Target, ferrous iron transport protein A from Actinomycetes: MNTVLNRRRPQEGGSTQVDGSRSLGQLSVGDQGTVSGLKPGIEPRLARRLIDLGFGTGTRVEVVRRAPLGDPCIYRVCGYEIALRSEQTRLITIQPDA

Starting nanobody binder, numbered sequentially: QVQLQESGGGLVQAGGSLRLSCAASGQTDSIYMMGWFRQAPGKEREFVALINWSSGDTYYADSVQGRFTISRDNAETTVYLQMNSLKPEDTAVYYCAADTFDLIILGPGWDYWGQGTQVTVSS

Predicted structure:
Amino acid sequence: MNTVLNRRRPQEGGSTQVDGSRSLGQLSVGDQGTVSGLKPGIEPRLARRLIDLGFGTGTRVEVVRRAPLGDPCIYRVCGYEIALRSEQTRLITIQPDA
Amino acid sequence: QVQLQESGGGLVQAGGSLRLSCAASGQTDSIYMMGWFRQAPGKEREFVALINWSSGDTYYADSVQGRFTISRDNAETTVYLQMNSLKPEDTAVYYCAADTFDLIILGPGWDYWGQGTQVTVSS
């Protein structure tokens, strides 16, 4: 009955995050990346607002500068700047440029 | 729904001062940010100043830093823009804006806008 068959992998739902997947808040000033999504469980109204502001999948984002205390950080998206705090940027998944 | 009404605009000589007011009404308990933008003829609407409603933190455009002060009256959901040392390039229609998210948006993506009040600074 047992199982030396521990190599059988139960299906995890098929979704994978690749090693390069990071949150926006993990990028340094001057870095760029492409939005790959928003974290599951994000409040739906905030998710919709972030997408409307340009944080939809496929959008390029640049880290422009940090405030003197390191938070919030200024990002360029869709031709304008927006300041986001770390509690917001941890909810935005990005693929950094290589 | 939130409605915004600006007042206090007018004609003033260079070097002078004006104070703008913006009163919010309606579902004001949803407001997180209030701010001011301005639009000169032939130009795009530009950010001037904002205030986070709960914390009182403020943020200013570089062009007005040190001359303009945004403040609030929480009891009446009203913000003010004190404009000192006015210059002819401050001439614009000034718009009050309000937003329901804790996001500092330096572009025109805010939820609610007033109708604007004209400020004219003569040399």

All structures and binding effects here are computed predictions, not measurements.

## Trial 1: Leu103 and Leu106

Q: In the binder's CDR3 loop, Leu103 touches target Gln88, while Leu106 packs against target Glu81 and shares a backbone hydrogen bond with it. Would Leu103→Phe plus Leu106→Lys make the complex more or less stable?

A: Less stable, by prediction, so the starting design remains the parent. No reliable pose emerges, and neither substitution can be blamed alone.

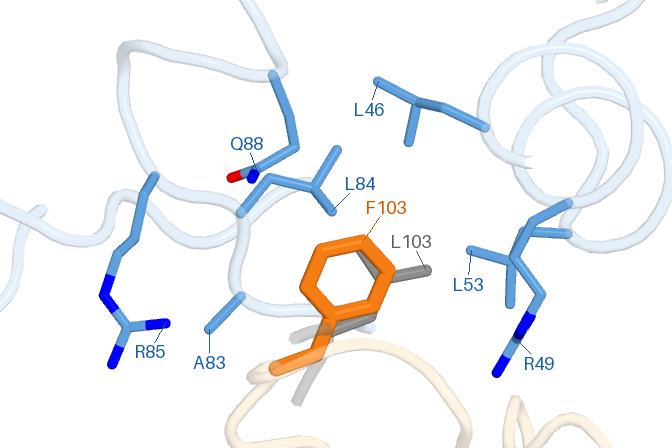
Leu103→Phe near target Leu84 and Gln88, with the old side chain gray, the new orange and target residues blue. The close-ups each come from a single predicted structure, whose polar contacts are dashed; some don't hold up in repeat predictions, and the text doesn't count them.

## Trial 2: Ile104 and Leu106

Q: Binder Ile104 and Leu106 rest against target Ala83 and Glu81 respectively, pairing backbone to backbone. Is binding lower or higher after Ile104→Tyr and Leu106→Arg?

A: Predicted binding is far lower. The new contacts are uncertain, but either larger, more polar side chain might disturb that pairing.

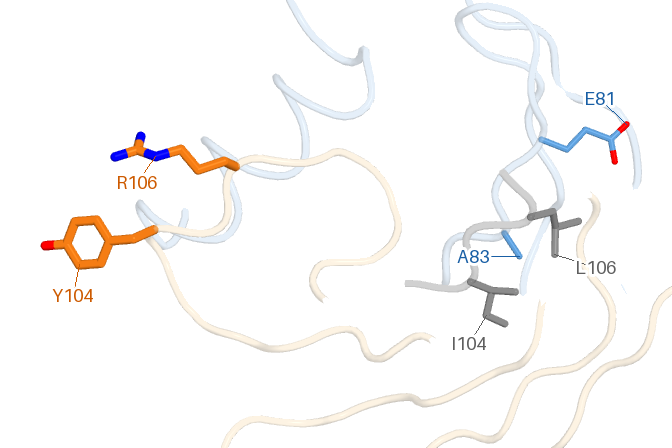
Ile104→Tyr and Leu106→Arg overlaid on the parent, beside target Glu81 and Ala83.

## Trial 3: Leu106

Q: Does the binder bind better with just Leu106→His, replacing the leucine against target Glu81?

A: No, it is predicted to bind far worse. Its placement is unclear, though histidine may be too polar to replace leucine's packing.

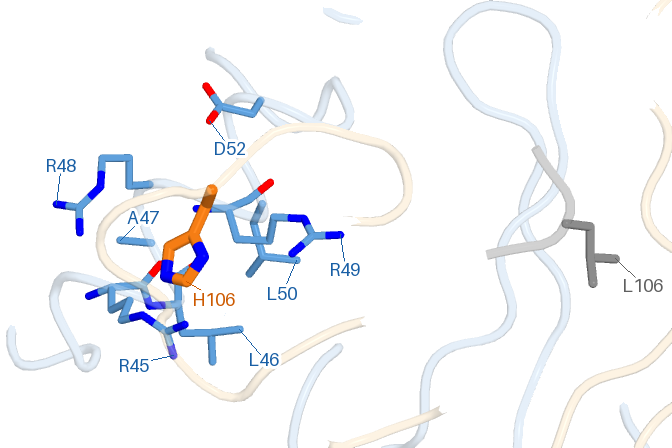
Leu106→His overlaid on the parent, with target Arg45, Leu46 and Arg49.

## Trial 4: Ile105

Q: Binder Ile105 sits on the hydrophobic target residues Leu53 and Ile82. Does Ile105→Phe improve complementarity?

A: No, modelled binding worsens greatly, leaving no dependable pose. Both side chains are hydrophobic, so the ring's size or shape is the likely problem.

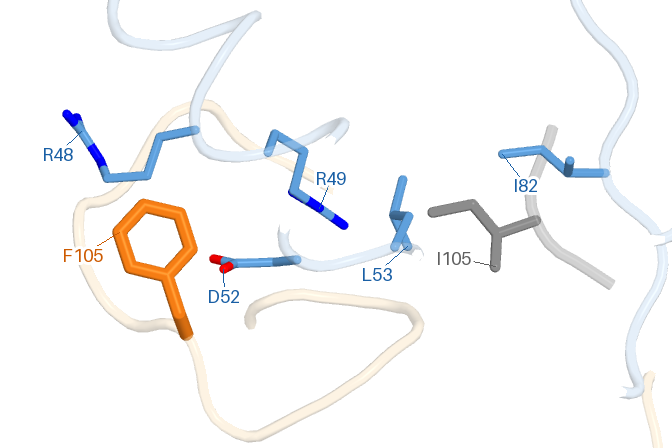
Ile105→Phe overlaid on the parent, near target Leu53 and Ile82.

## Trial 5: Phe101

Q: Binder Phe101 lies against Arg45, Leu46 and Arg49 on a target helix. Does Phe101→Asp favour binding or disfavour it?

A: The prediction disfavours it, without settling on a structure. Although an acid could attract the arginines, aspartate probably cannot replace the ring's broad nonpolar contact.

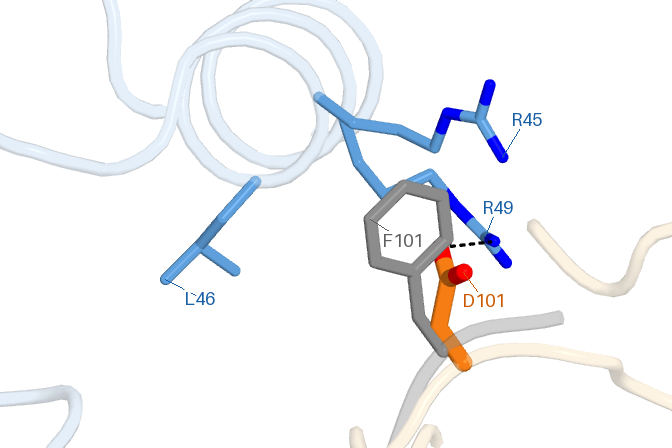
Phe101→Asp beside target Arg45, Leu46 and Arg49.

## Trial 6: Asp99

Q: Binder Asp99 forms a salt bridge with target Arg49. With Asp99→Gln, would the complex be more or less stable?

A: Less stable, as computed. Glutamine's contacts are uncertain, but a neutral amide cannot make the salt bridge, which plausibly explains the loss.

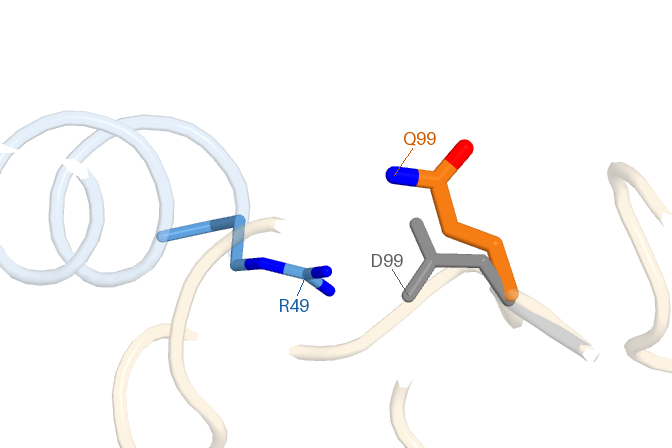
Asp99→Gln overlaid on the parent, near target Arg49.

## Trial 7: Gly109

Q: The backbone of binder Gly109 hydrogen-bonds to target Arg49. Is binding lower or higher after Gly109→Trp?

A: Lower, the prediction suggests. The variant cannot be placed reliably, and the bulky indole may simply lack room.

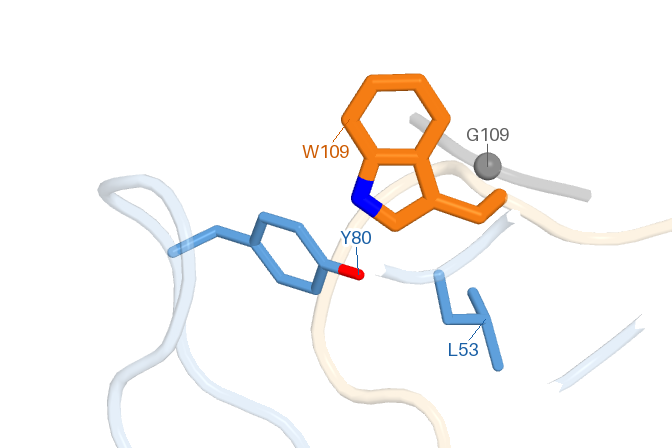
Gly109→Trp near target Leu53 and Tyr80.

## Trial 8: Thr100 and Gly109

Q: Binder Thr100 hydrogen-bonds to target Arg45, as the Gly109 backbone does to target Arg49. Does the binder bind better with Thr100→Arg and Gly109→Pro?

A: Yes, far better by prediction, and this variant becomes the parent. Pro109 keeps the backbone bond and adds packing against target Leu53 and Tyr80, while Arg100 trades a hydrogen bond for a like charge near Arg45. Proline's compact, rigid ring may outweigh that repulsion, but the pair leaves individual credit undecided.

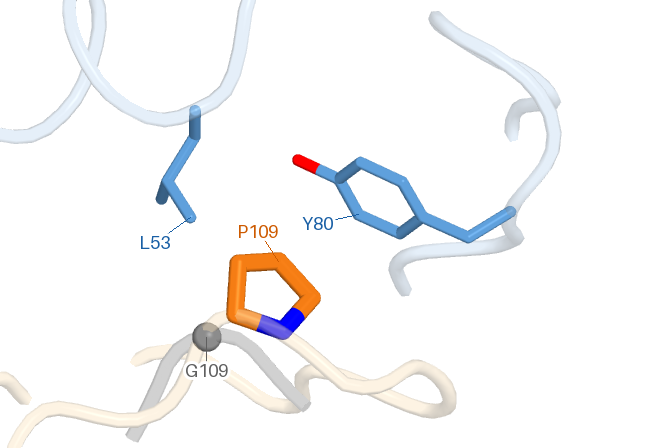
Gly109→Pro beside target Leu53 and Tyr80.

## Trial 9: Asp102 and Ile105

Q: Binder Asp102 makes a salt bridge to target Arg85 and a backbone hydrogen bond to Gln88. Binder Ile105 now touches target Leu53, Tyr80 and Ile82. Do Asp102→Glu and Ile105→Phe improve complementarity?

A: No, computed binding worsens sharply, and the pose is unresolved. Phe105 already fared badly alone and could account for this, leaving glutamate's effect unknown.

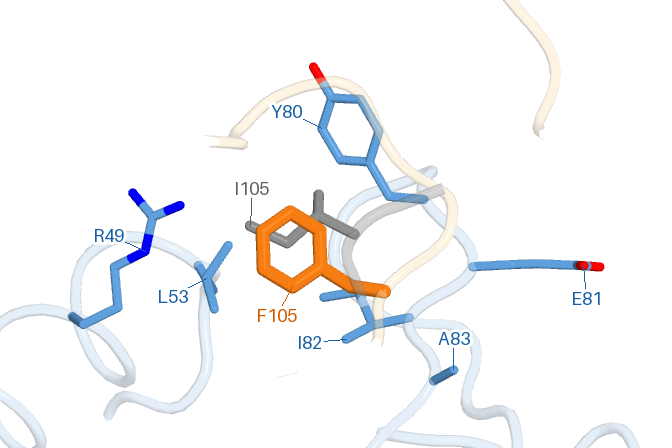
Ile105→Phe among target Leu53, Tyr80 and Ile82.

## Trial 10: Leu106

Q: Binder Leu106 meets target Glu81 through packing and a backbone hydrogen bond. Does Leu106→Phe favour binding or disfavour it?

A: It favours predicted binding and joins the parent. Phe106 retains both Glu81 contacts and also reaches target Ile74 and Ala83. A broad nonpolar ring seems to cover these strands better than leucine does.

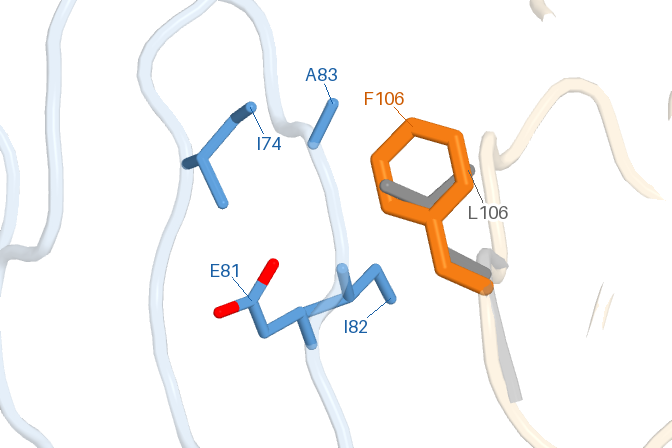
Leu106→Phe beside target Ile74, Glu81 and Ala83.

## Trial 11: Ile104 and Pro109

Q: Binder Ile104 packs and pairs with target Ala83, while binder Pro109 contacts target Arg49, Leu53 and Tyr80. Would Ile104→Phe with Pro109→Ile make the complex more or less stable?

A: Much less stable, according to the prediction, which yields no trustworthy pose. Crowding at 104 or loss of proline's rigidity could each contribute.

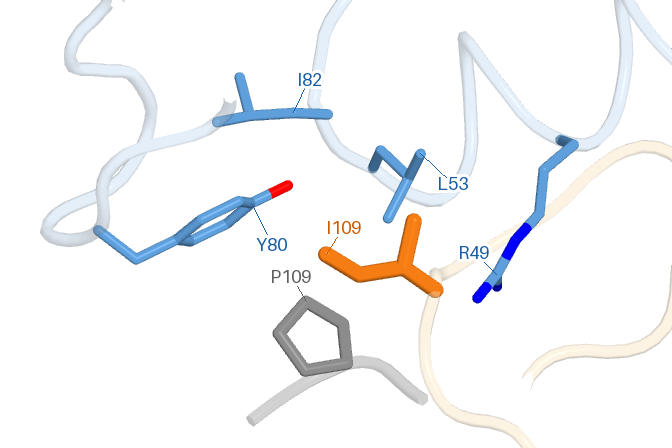
Pro109→Ile overlaid on the parent, near target Arg49, Leu53 and Tyr80.

## Trial 12: Phe106

Q: Binder Phe106 covers target Ile74, Glu81 and Ala83. Is binding lower or higher after Phe106→Ile?

A: Modelled binding is far lower, with uncertain contacts. Hydrophobicity alone seems insufficient: isoleucine is shorter than phenylalanine and, unlike leucine, branches right beside the backbone.

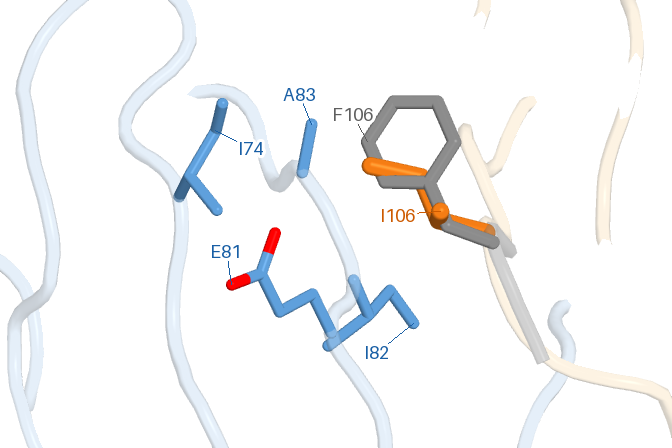
Phe106→Ile near target Ile74, Glu81 and Ala83.

## Trial 13: Asp102

Q: Binder Asp102 engages target Arg85 by charge and Gln88 through a backbone hydrogen bond. Does the binder bind better with Asp102→Gln?

A: No, it is expected to bind worse. Gln102 loses both interactions and only grazes Gln88. Binder Arg100 is no longer close to target Arg45, but that relief apparently does not compensate.

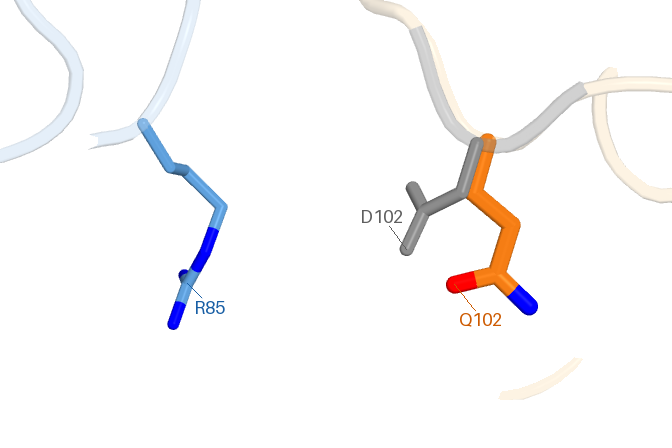
Asp102→Gln beside target Arg85.

## Trial 14: Trp110

Q: Binder Trp110 only brushes target Arg49. Does Trp110→Asp improve complementarity?

A: No, predicted binding worsens greatly, and no clear pose remains. So slight a contact does not explain this; perhaps tryptophan supports the loop's own shape.

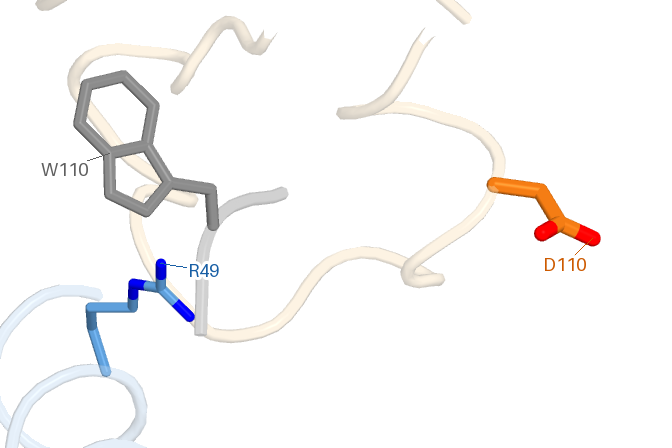
Trp110→Asp overlaid on the parent, near target Arg49.

## Trial 15: Asp111

Q: Binder Asp111 forms a salt bridge with target Arg49. Does Asp111→Glu favour binding or disfavour it?

A: It strongly favours computed binding and enters the parent. Glu111 packs against Arg49 without a modelled salt bridge, so the contacts do not readily explain the gain. The longer side chain may fit more comfortably while keeping negative charge nearby.

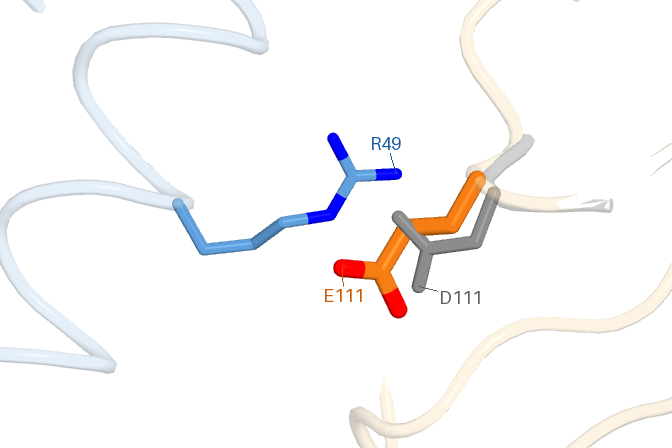
Asp111→Glu beside target Arg49.

## Trial 16: Leu103

Q: In this parent, Leu103 lightly touches target Arg49, Leu50, Leu53, Leu84 and Gln88. Would Leu103→Tyr make the complex more or less stable?

A: Far less stable, by prediction, so the parent stands. Tyr103 hydrogen-bonds to target Arg49 and packs against Leu53, Ile82, Leu84 and Gln88. However, binder Phe106 loses target Ala83, and binder Asp102, now packing against target Arg85, approaches the target's like-charged Glu87. Accommodating tyrosine may shift the loop at a cost exceeding its new contacts.

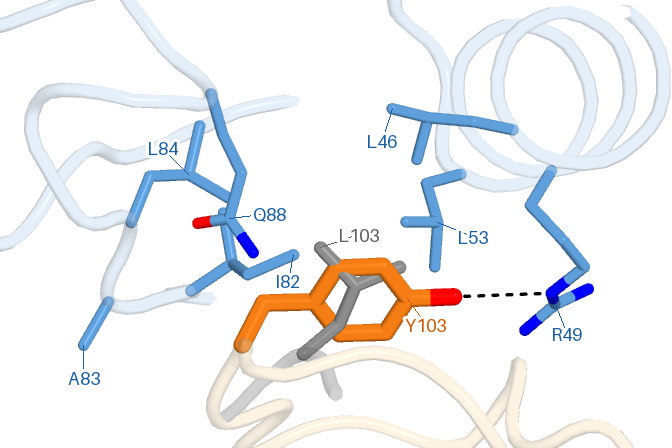
Leu103→Tyr among target Arg49, Leu53, Ile82, Leu84 and Gln88.

## What the predictions favour

The best design carries Thr100→Arg, Leu106→Phe, Gly109→Pro and Asp111→Glu, and is predicted to bind far better than the start: QVQLQESGGGLVQAGGSLRLSCAASGQTDSIYMMGWFRQAPGKEREFVALINWSSGDTYYADSVQGRFTISRDNAETTVYLQMNSLKPEDTAVYYCAADRFDLIIFGPPWEYWGQGTQVTVSS

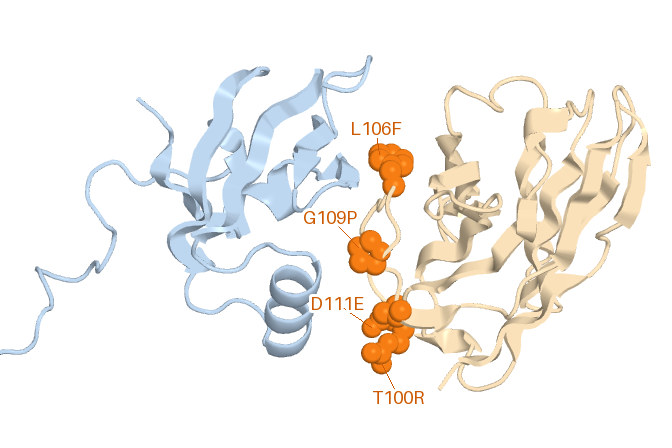
The final complex, with the target pale blue, the binder pale orange and substituted side chains as orange spheres.

The predictions favour a CDR3 whose backbone at 104 and 106 pairs with target Ala83 and Glu81, surrounded by closely fitted nonpolar side chains. Binder Phe101 lies on the helix, Phe106 covers the strands, and Ile105 and Pro109 meet target Leu53 and Tyr80, although proline was only tried together with Arg100. Acids belong near two target arginines: binder Asp99 and Glu111 by Arg49, and binder Asp102 by Arg85.

On the binder, the predictions discourage neutralising 99 or 102, replacing the aromatics at 101 or 110 with aspartate, and putting polar residues or isoleucine at 106. Every variant with an aromatic at 103, 104, 105 or 109 also fares worse, though 104 never changes alone. Those positions appear to want compact aliphatic side chains.